# Fitting a minibinder to human ribonuclease H1

A tryptophan offers its broad ring from a helix of our target, the RNase H domain of human ribonuclease H1. Nearby methionine and phenylalanine side chains extend this oily patch toward polar loops.

Target sequence: MGDFVVVYTDGCCSSNGRRRPRAGIGVYWGPGHPLNVGIRLPGRQTNQRAEIHAACKAIEQAKTQNINKLVLYTDSMFTINGITNWVQGWKKNGWKTSAGKEVINKEDFVALERLTQGMDIQWMHVPGHSGFIGNEEADRLAREGAK

Our starting binder, a helical protein of 90 residues: MTKEEKARKFLERLKEDFKEAPNEKKFEEVLERLEKSLKILLYVFPEYEAEYLPQFKDLRKKGKLSPAEIAEVIAQVVENLIEIYEQENQ

Modelled complex:
């Protein structure tokens, strides 16, 4: 891990009882880092899409910087378990459930899996709202992006 | 109660049941209770049963995740299901 670069990602989606959820993604590389970003989630506004696509954005940014060894922190076990475990089986069965329907987050995980190619990524879980400054900053950026 | 309200009440109860991470001695009992509870929720959302129930059983078999991590995956799966249902039935 000495030559790995660290990034924190977070997604959010407001579901305050209004008809239209708003989701954002946040990526935090460190204090004052020019690649720190908070943007609106494109497409369907859900928490799990926001979490997946925050990771996608971080990996995209890493690639533009020729960084191929990354420690990626997220509070989304859905994302981590999906990319490190479930995708393997889905690729073998054509991304189908046993009922023959497409896996719900197929497009999101396809995009993420493609981005991980050529990368050495250490997926690290950080509990949400746990006091880790990097995760808190990624959360703040995500909330700004959802506005 | 609407389907959405029943599902959110289930999610609240699930999160309350796992405020503290279960220890290893009760891990299998907790997973059995979660599986039964998830089956009830998926009865309300039958269109998603095939995707999530096998994944829940897979989590029981892997052994790579801590009890706290498994609880978090389950909570996030349930949250995902509720959000999709709400948006499809606006």
């Amino acid at each position: 891990m000495g030559d790995f670069v660290v990034v924190y990602t977070d997604g959010c989606c407001s579901s305050n009882g209004r008809r239209r959820p708003r989701a954002g993604i946040g990526v935090y590389w460190g204090p004052g880092h020019p690649l720190n970003v908070g943007i609106r989630l494109p497409g369907r506004q859900t928490n799990q899409r926001a979490e997946i696509h925050a990771a996608c954005k971080a990996i995209e940014q890493a690639k533009t910087q020729n960084i191929n060894k990354l420690v990626l922190y997220t509070d989304s076990m859905f994302t981590i378990n999906g990319i490190t475990n479930w995708v393997q089986g889905w690729k073998k069965n054509g991304w189908k459930t046993s009922a023959g329907k497409e896996v719900i987050n197929k497009e999101d995980f396809v995009a993420l899996e493609r981005l991980t190619q050529g990368m050495d990524i250490q997926w690290m879980h950080v509990p949400g709202h746990s006091g880790f400054i990097g995760n808190e900053e990624a959360d703040r950026l995500a909330r700004e992006g959802a506005k | 109660m609407t389907k959405e309200e029943k599902a959110r009440k289930f999610l609240e109860r699930l999160k309350e049941d796992f405020k503290e991470a279960p220890n290893e001695k009760k891990f299998e009992e907790v997973l059995e209770r979660l599986e039964k509870s998830l089956k009830i929720l998926l009865y309300v959302f039958p269109e998603y049963e095939a995707e999530y129930l096998p994944q829940f059983k897979d989590l029981r078999k892997k052994g790579k995740l801590s009890p706290a991590e498994i609880a978090e995956v389950i909570a996030q799966v349930v949250e995902n299901l509720i959000e999709i249902y709400e948006q499809e039935n606006q």

All structures here are computed, so read every binding effect as a prediction rather than a measurement. Each candidate is made from, and compared with, the template: the best design so far.

## Y48F, E51F, D58Y

Problem: In binder helix 3, Y48 rests on target I104, E51 on target T97, V103 and I104, and D58 grazes target N85 and W86. Do Y48F, E51F and D58Y make the binder stick better?

Solution: No, predicted binding is far worse, and no reliable complex emerges. Replacing two carboxylates with rings may disrupt this face's fit.

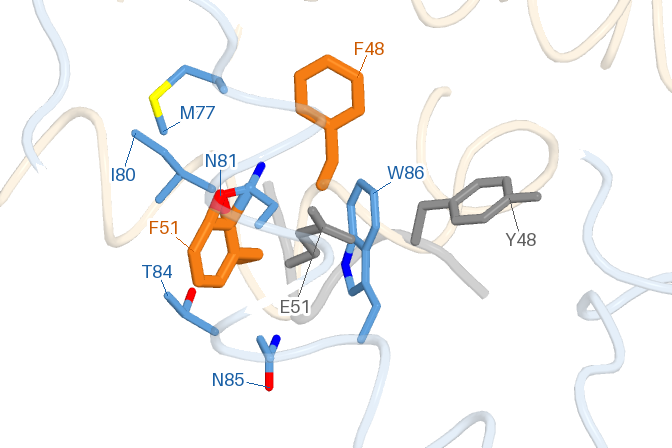
E51F and Y48F near target M77, N81 and W86, with the old binder overlaid on the new pose (old side chains gray, new orange, target blue). Here and below, any dashes link polar atoms that lie close in one sampled model; the text counts only contacts that most of the models share.

## F18K, Q55L, Q76E

Problem: Binder F18, in helix 1, has no lasting target contact. Q55 in helix 3 touches target W86, while Q76 in helix 4 hydrogen-bonds to the target backbone at D75, M77 and F78. Which way do F18K, Q55L and Q76E move binding?

Solution: Upward in the prediction, and this becomes the template. L55 reaches target W86 and W90, while E76 bonds to target S76 and the M77 and F78 backbone. Leucine plausibly suits the rings, and a carboxylate the backbone NH groups at a helix's start, though neither is tested alone.

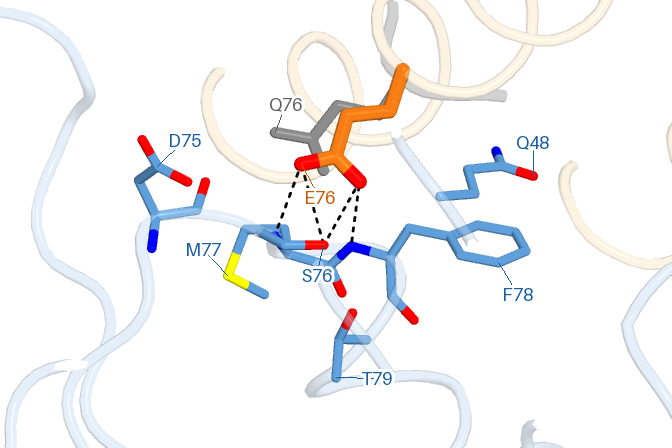
Q76E beside target S76, M77 and F78.

## L42K, V77I, E83Q

Problem: Binder L42, in helix 3, lies off the interface. In helix 4, V77 touches target F78, and E83 meets target C13, T46 and N47. With L42K, V77I and E83Q, is the binder stronger or weaker?

Solution: Much weaker, as modelled. Yet I77 adds target W86, and Q83 keeps a hydrogen bond to the target N47 backbone and gains target N16. The contacts leave the loss unexplained, though the missing charge may matter.

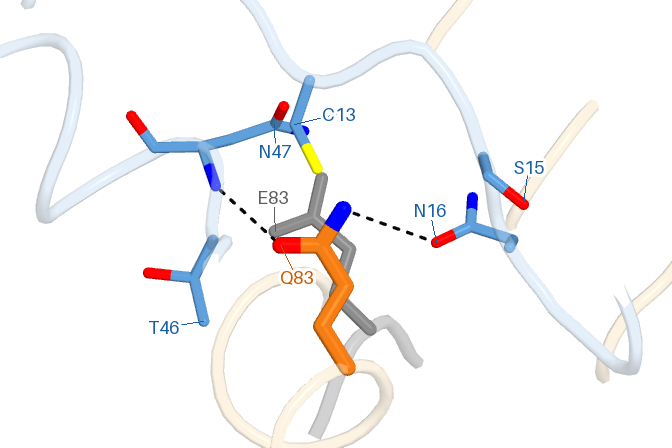
E83Q beside target N16, T46 and N47.

## A50H, L59W, I84E

Problem: Binder A50 and L59 in helix 3 touch target A99 and W86 respectively, and I84 in helix 4 touches target I104. Does the A50H, L59W, I84E candidate hold on more tightly?

Solution: Seemingly not; its computed grip loosens greatly. H50 only brushes target S98, W59 meets target N81 and W86, and E84 forms a salt bridge with target R44. The binder shifts, perhaps to accommodate the larger rings.

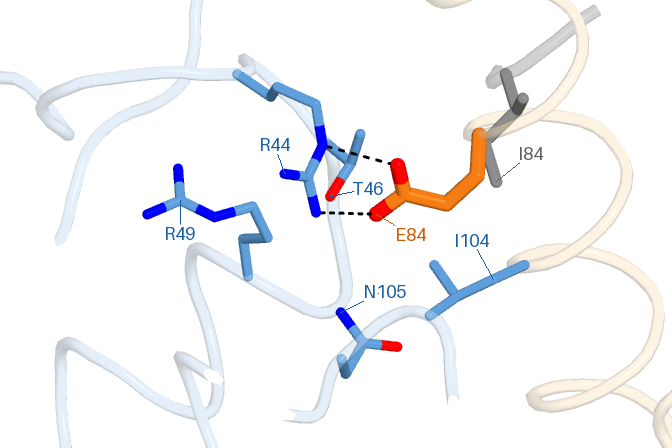
I84E near target R44 and I104.

## D58I, E76Y, N80Q

Problem: Binder D58 now hydrogen-bonds to target N85 and W86, E76 to target S76 through F78, and N80, in helix 4, to target T46 and Q48. Are D58I, E76Y and N80Q tolerated without loss of affinity?

Solution: No, predicted affinity falls sharply, and the binder finds no convincing placement. Hydrogen bonds demand precise geometry, which these side chains probably cannot reproduce.

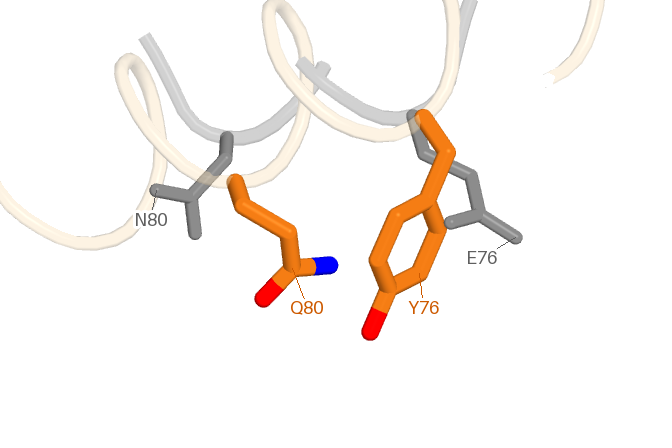
E76Y and N80Q, with the old binder overlaid on the new pose.

## L55Y, K62T, Q87M

Problem: Binder L55 lies against target W86 and W90. K62 in helix 3 hydrogen-bonds to target N85, and Q87 in helix 4 to the target Q45 backbone. Would L55Y, K62T and Q87M be an upgrade?

Solution: No, the prediction is probably a downgrade. Y55 keeps both tryptophans and bonds to target W90, but T62 loses contact and M87 simply rests on target R44. The lost hydrogen bonds may outweigh the gain.

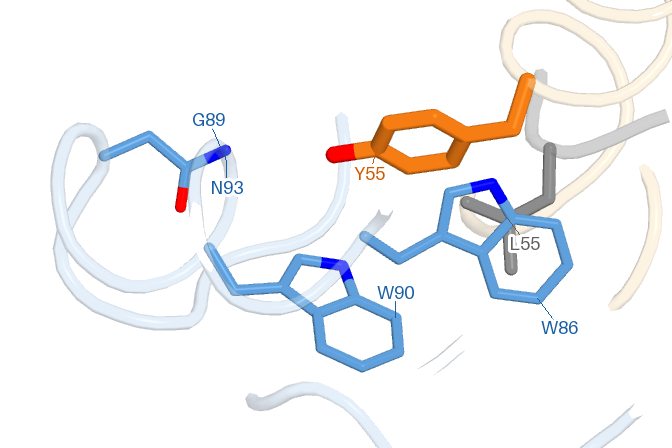
L55Y beside target W86 and W90.

## A50I, L55V, E83I

Problem: Binder A50 touches target A99, L55 covers the target tryptophans, and E83 bonds to the target N47 backbone. Do A50I, L55V and E83I help the binder stick?

Solution: No, modelled binding is far worse, with no trustworthy arrangement. Isoleucine's side chain cannot hydrogen-bond, and all three replacements branch close to the backbone, which may weaken the helices.

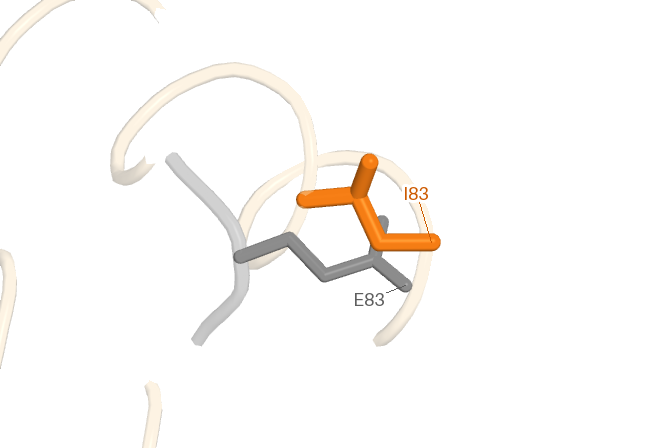
E83I, with the old binder overlaid on the new pose.

## E51N, L55P, E76Q

Problem: Binder E51 bonds to the target I104 backbone, L55 meets target W86 and W90, and E76 engages target S76 through F78. In which direction do E51N, L55P and E76Q take binding?

Solution: Steeply downward, by prediction. N51 loses that backbone bond, P55 loses target W90, and Q76 no longer bonds to target S76. Proline may also distort helix 3.

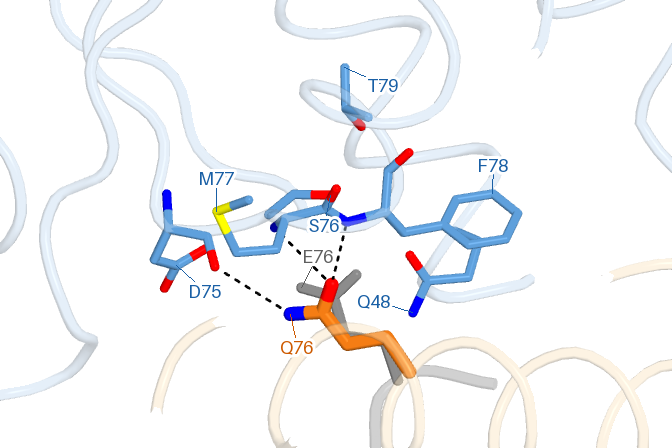
E76Q beside target D75, S76, M77 and F78.

## K3E, L42K, E47N

Problem: Binder K3 in helix 1, and L42 and E47 in helix 3, make no persistent target contact. Do K3E, L42K and E47N give a stronger or weaker binder?

Solution: Stronger, as computed, and this becomes the template. Binder N47 just brushes target K101. Elsewhere, binder E24 meets target P127 and G128, and binder K26 pairs with target E51. Similar distant contacts accompany the earlier L42K candidate, so they hardly explain the gain. That earlier loss now points toward V77I or E83Q.

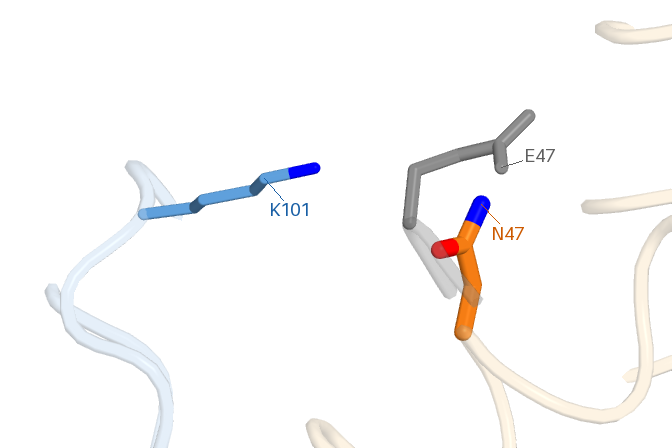
E47N near target K101.

## K26Y, E29F, R33E

Problem: In binder helix 2, K26 forms salt bridges with target E51 and D75, E29 bonds to target H129, and R33 has no regular target partner. Do K26Y, E29F and R33E tighten the hold?

Solution: Seemingly not; the predicted hold is far looser, with no dependable pose. Removing positive charge near the target's acids may contribute.

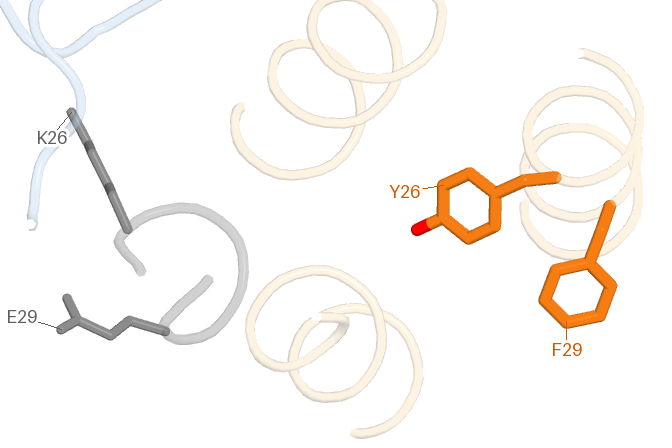
K26Y and E29F, with the old binder overlaid on the new pose.

## A50T, L81W, E88Q

Problem: Binder A50 grazes target S98 and A99. In helix 4, L81 grazes target I104 and E88 pairs with target R44. Does affinity survive A50T, L81W and E88Q?

Solution: No, much of the predicted affinity is lost, and the placement becomes uncertain. Crowding by tryptophan and the missing salt bridge are both possible causes.

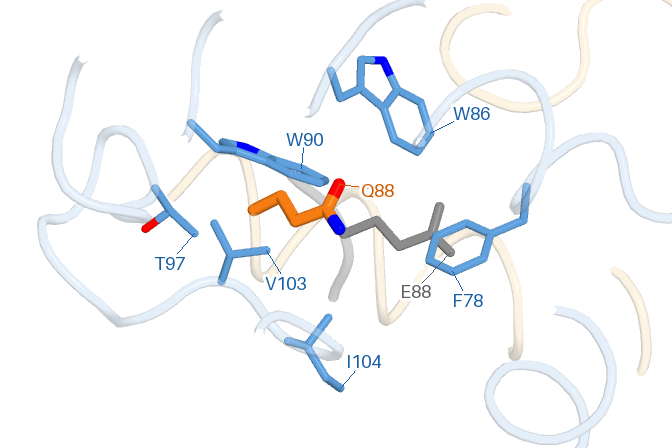
E88Q, with the old binder overlaid on the new pose and target F78, W86, W90 and I104 drawn.

## E24N, L38P, L53E

Problem: Binder loop residue E24 touches target P127 and bonds to the target G128 backbone, while L38 and L53 in helix 3 lack steady target partners. Suppose we swap in E24N, L38P and L53E. Is that an upgrade?

Solution: Yes, a predicted upgrade, and our new template. None of the new residues holds the target, and binder K26 loses its salt bridges. However, binder A50 and E51 gain bonds to the target backbone at S98 and I104 respectively. The benefit may be indirect, through how helix 3 sits.

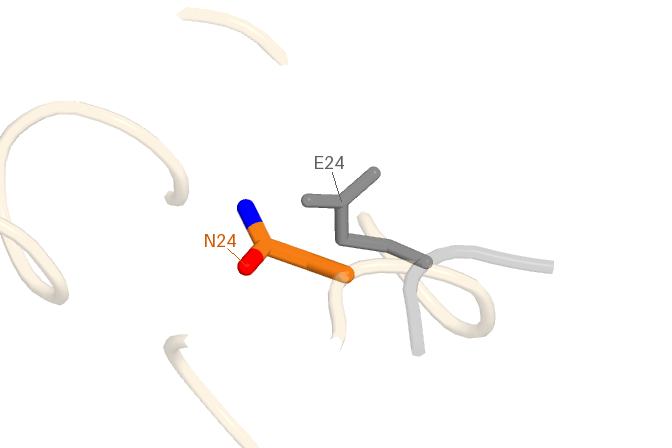
E24N, with the old binder overlaid on the new pose.

## L59E, L81F, E83Q

Problem: Binder L59 rests on target N81 and W86, L81 skims target I104, and E83 meets target T46 and N47. Do L59E, L81F and E83Q make it stick better?

Solution: No, predicted binding is worse. E59 bonds to target N85 and W86, and F81 presses on target I104. Q83 keeps its backbone bond to target N47 but loses the packing there. Adding charge beside the tryptophan, or removing it at binder position 83, may be costly.

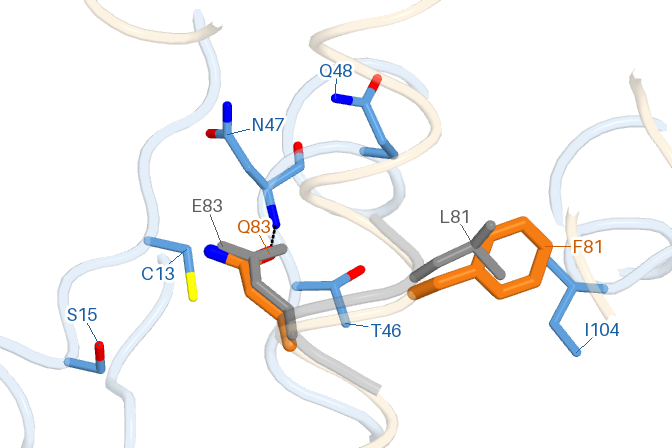
E83Q and L81F with target T46, N47 and I104.

## E51Y, K62H, E72A

Problem: Binder E51 bonds to the target I104 backbone, K62 to target N85, and E72, in helix 4, to target H125. Which way does binding go with E51Y, K62H and E72A?

Solution: Far downward in the model. Y51 lies against target T97, K101 and I104, H62 loses contact, and A72 retains only target M77. Those hydrogen bonds all vanish, and packing apparently cannot compensate.

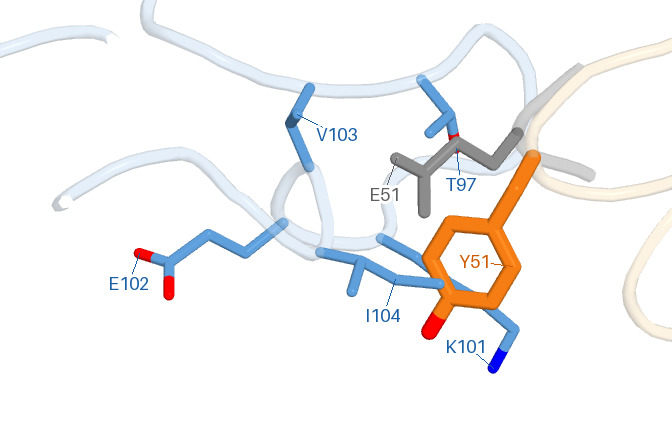
E51Y among target T97, K101 and I104.

## A50T, V73S, L81M

Problem: The backbone of binder A50 bonds to target S98, V73 in helix 4 nestles among target M77, F78 and W86, and L81 skims target I104. Is the A50T, V73S, L81M candidate stronger or weaker?

Solution: Far weaker by prediction, and differently posed. T50 and M81 lose touch, while S73 bonds to target N81 but leaves target M77. Serine probably suits this oily patch poorly.

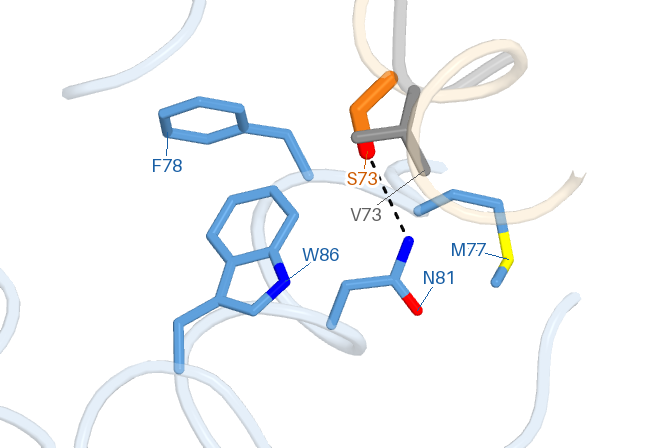
V73S among target M77, F78, N81 and W86.

## E72L, V73S, E76Y

Problem: Binder E72, V73 and E76 all touch target M77, with the glutamates supplying hydrogen bonds nearby. Do E72L, V73S and E76Y grip more tightly?

Solution: Seemingly not; the computed grip weakens drastically, leaving no credible complex. Both E76Y candidates end this way, suggesting that tyrosine cannot replace the carboxylate, although other substitutions accompany it each time.

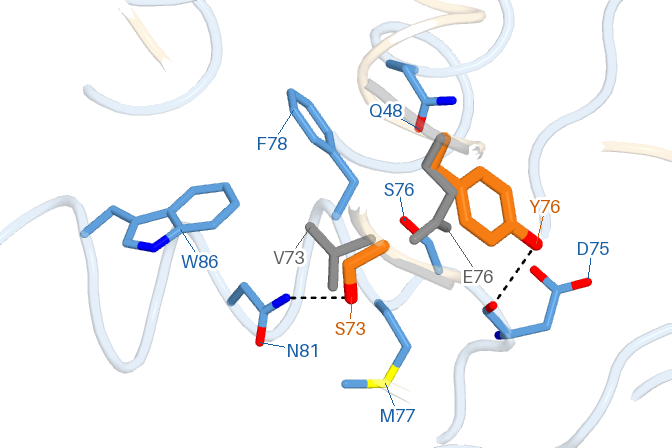
E76Y and V73S near target M77, F78 and W86.

## E28S, K39E, P46E

Problem: Binder E28 in helix 2, and K39 and P46 in helix 3, have no sustained target contact. Are E28S, K39E and P46E tolerated?

Solution: Yes, with predicted affinity about unchanged. The new residues also stay off the interface, which likely explains the indifference. We keep the existing template.

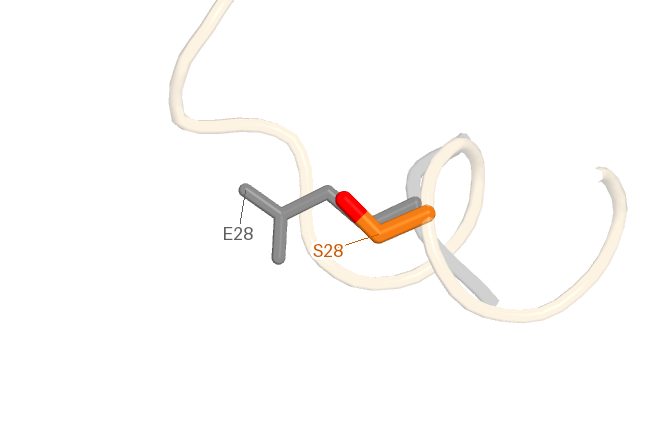
E28S on the binder.

## What this target wants

The best design carries K3E, F18K, E24N, L38P, L42K, E47N, L53E, Q55L and Q76E, and is predicted to bind far better than the start.

Its sequence: MTEEEKARKFLERLKEDKKEAPNNKKFEEVLERLEKSPKILKYVFPNYEAEYEPLFKDLRKKGKLSPAEIAEVIAEVVENLIEIYEQENQ

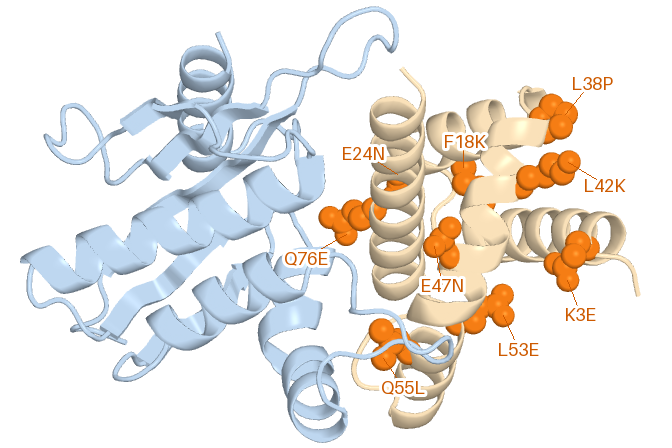
The final complex, with the target pale blue, the binder pale orange and the substituted side chains as orange spheres.

The predictions favor a nonpolar center over target M77, F78, W86 and W90. The binder supplies it with aromatic Y52 and F56 and aliphatic L55, L59, L65, V73 and V77, while its I84 covers target I104.

Around that center, they favor binder glutamates that reach the target backbone: E76 at target M77 and F78, E83 at target N47, and E51 at target I104. Polar binder residues K62, E72, E79, N80 and Q87 add hydrogen bonds, and small A50 lies backbone to backbone with target S98.

Because the substitutions come in groups, each preference remains an inference. Still, the predictions argue against rings at binder positions 51 and 76, larger residues at 50, serine at 73, proline at 55 and loss of charge at 83. They also favor looking beyond the main interface, where substitutions can help without making firm contacts of their own.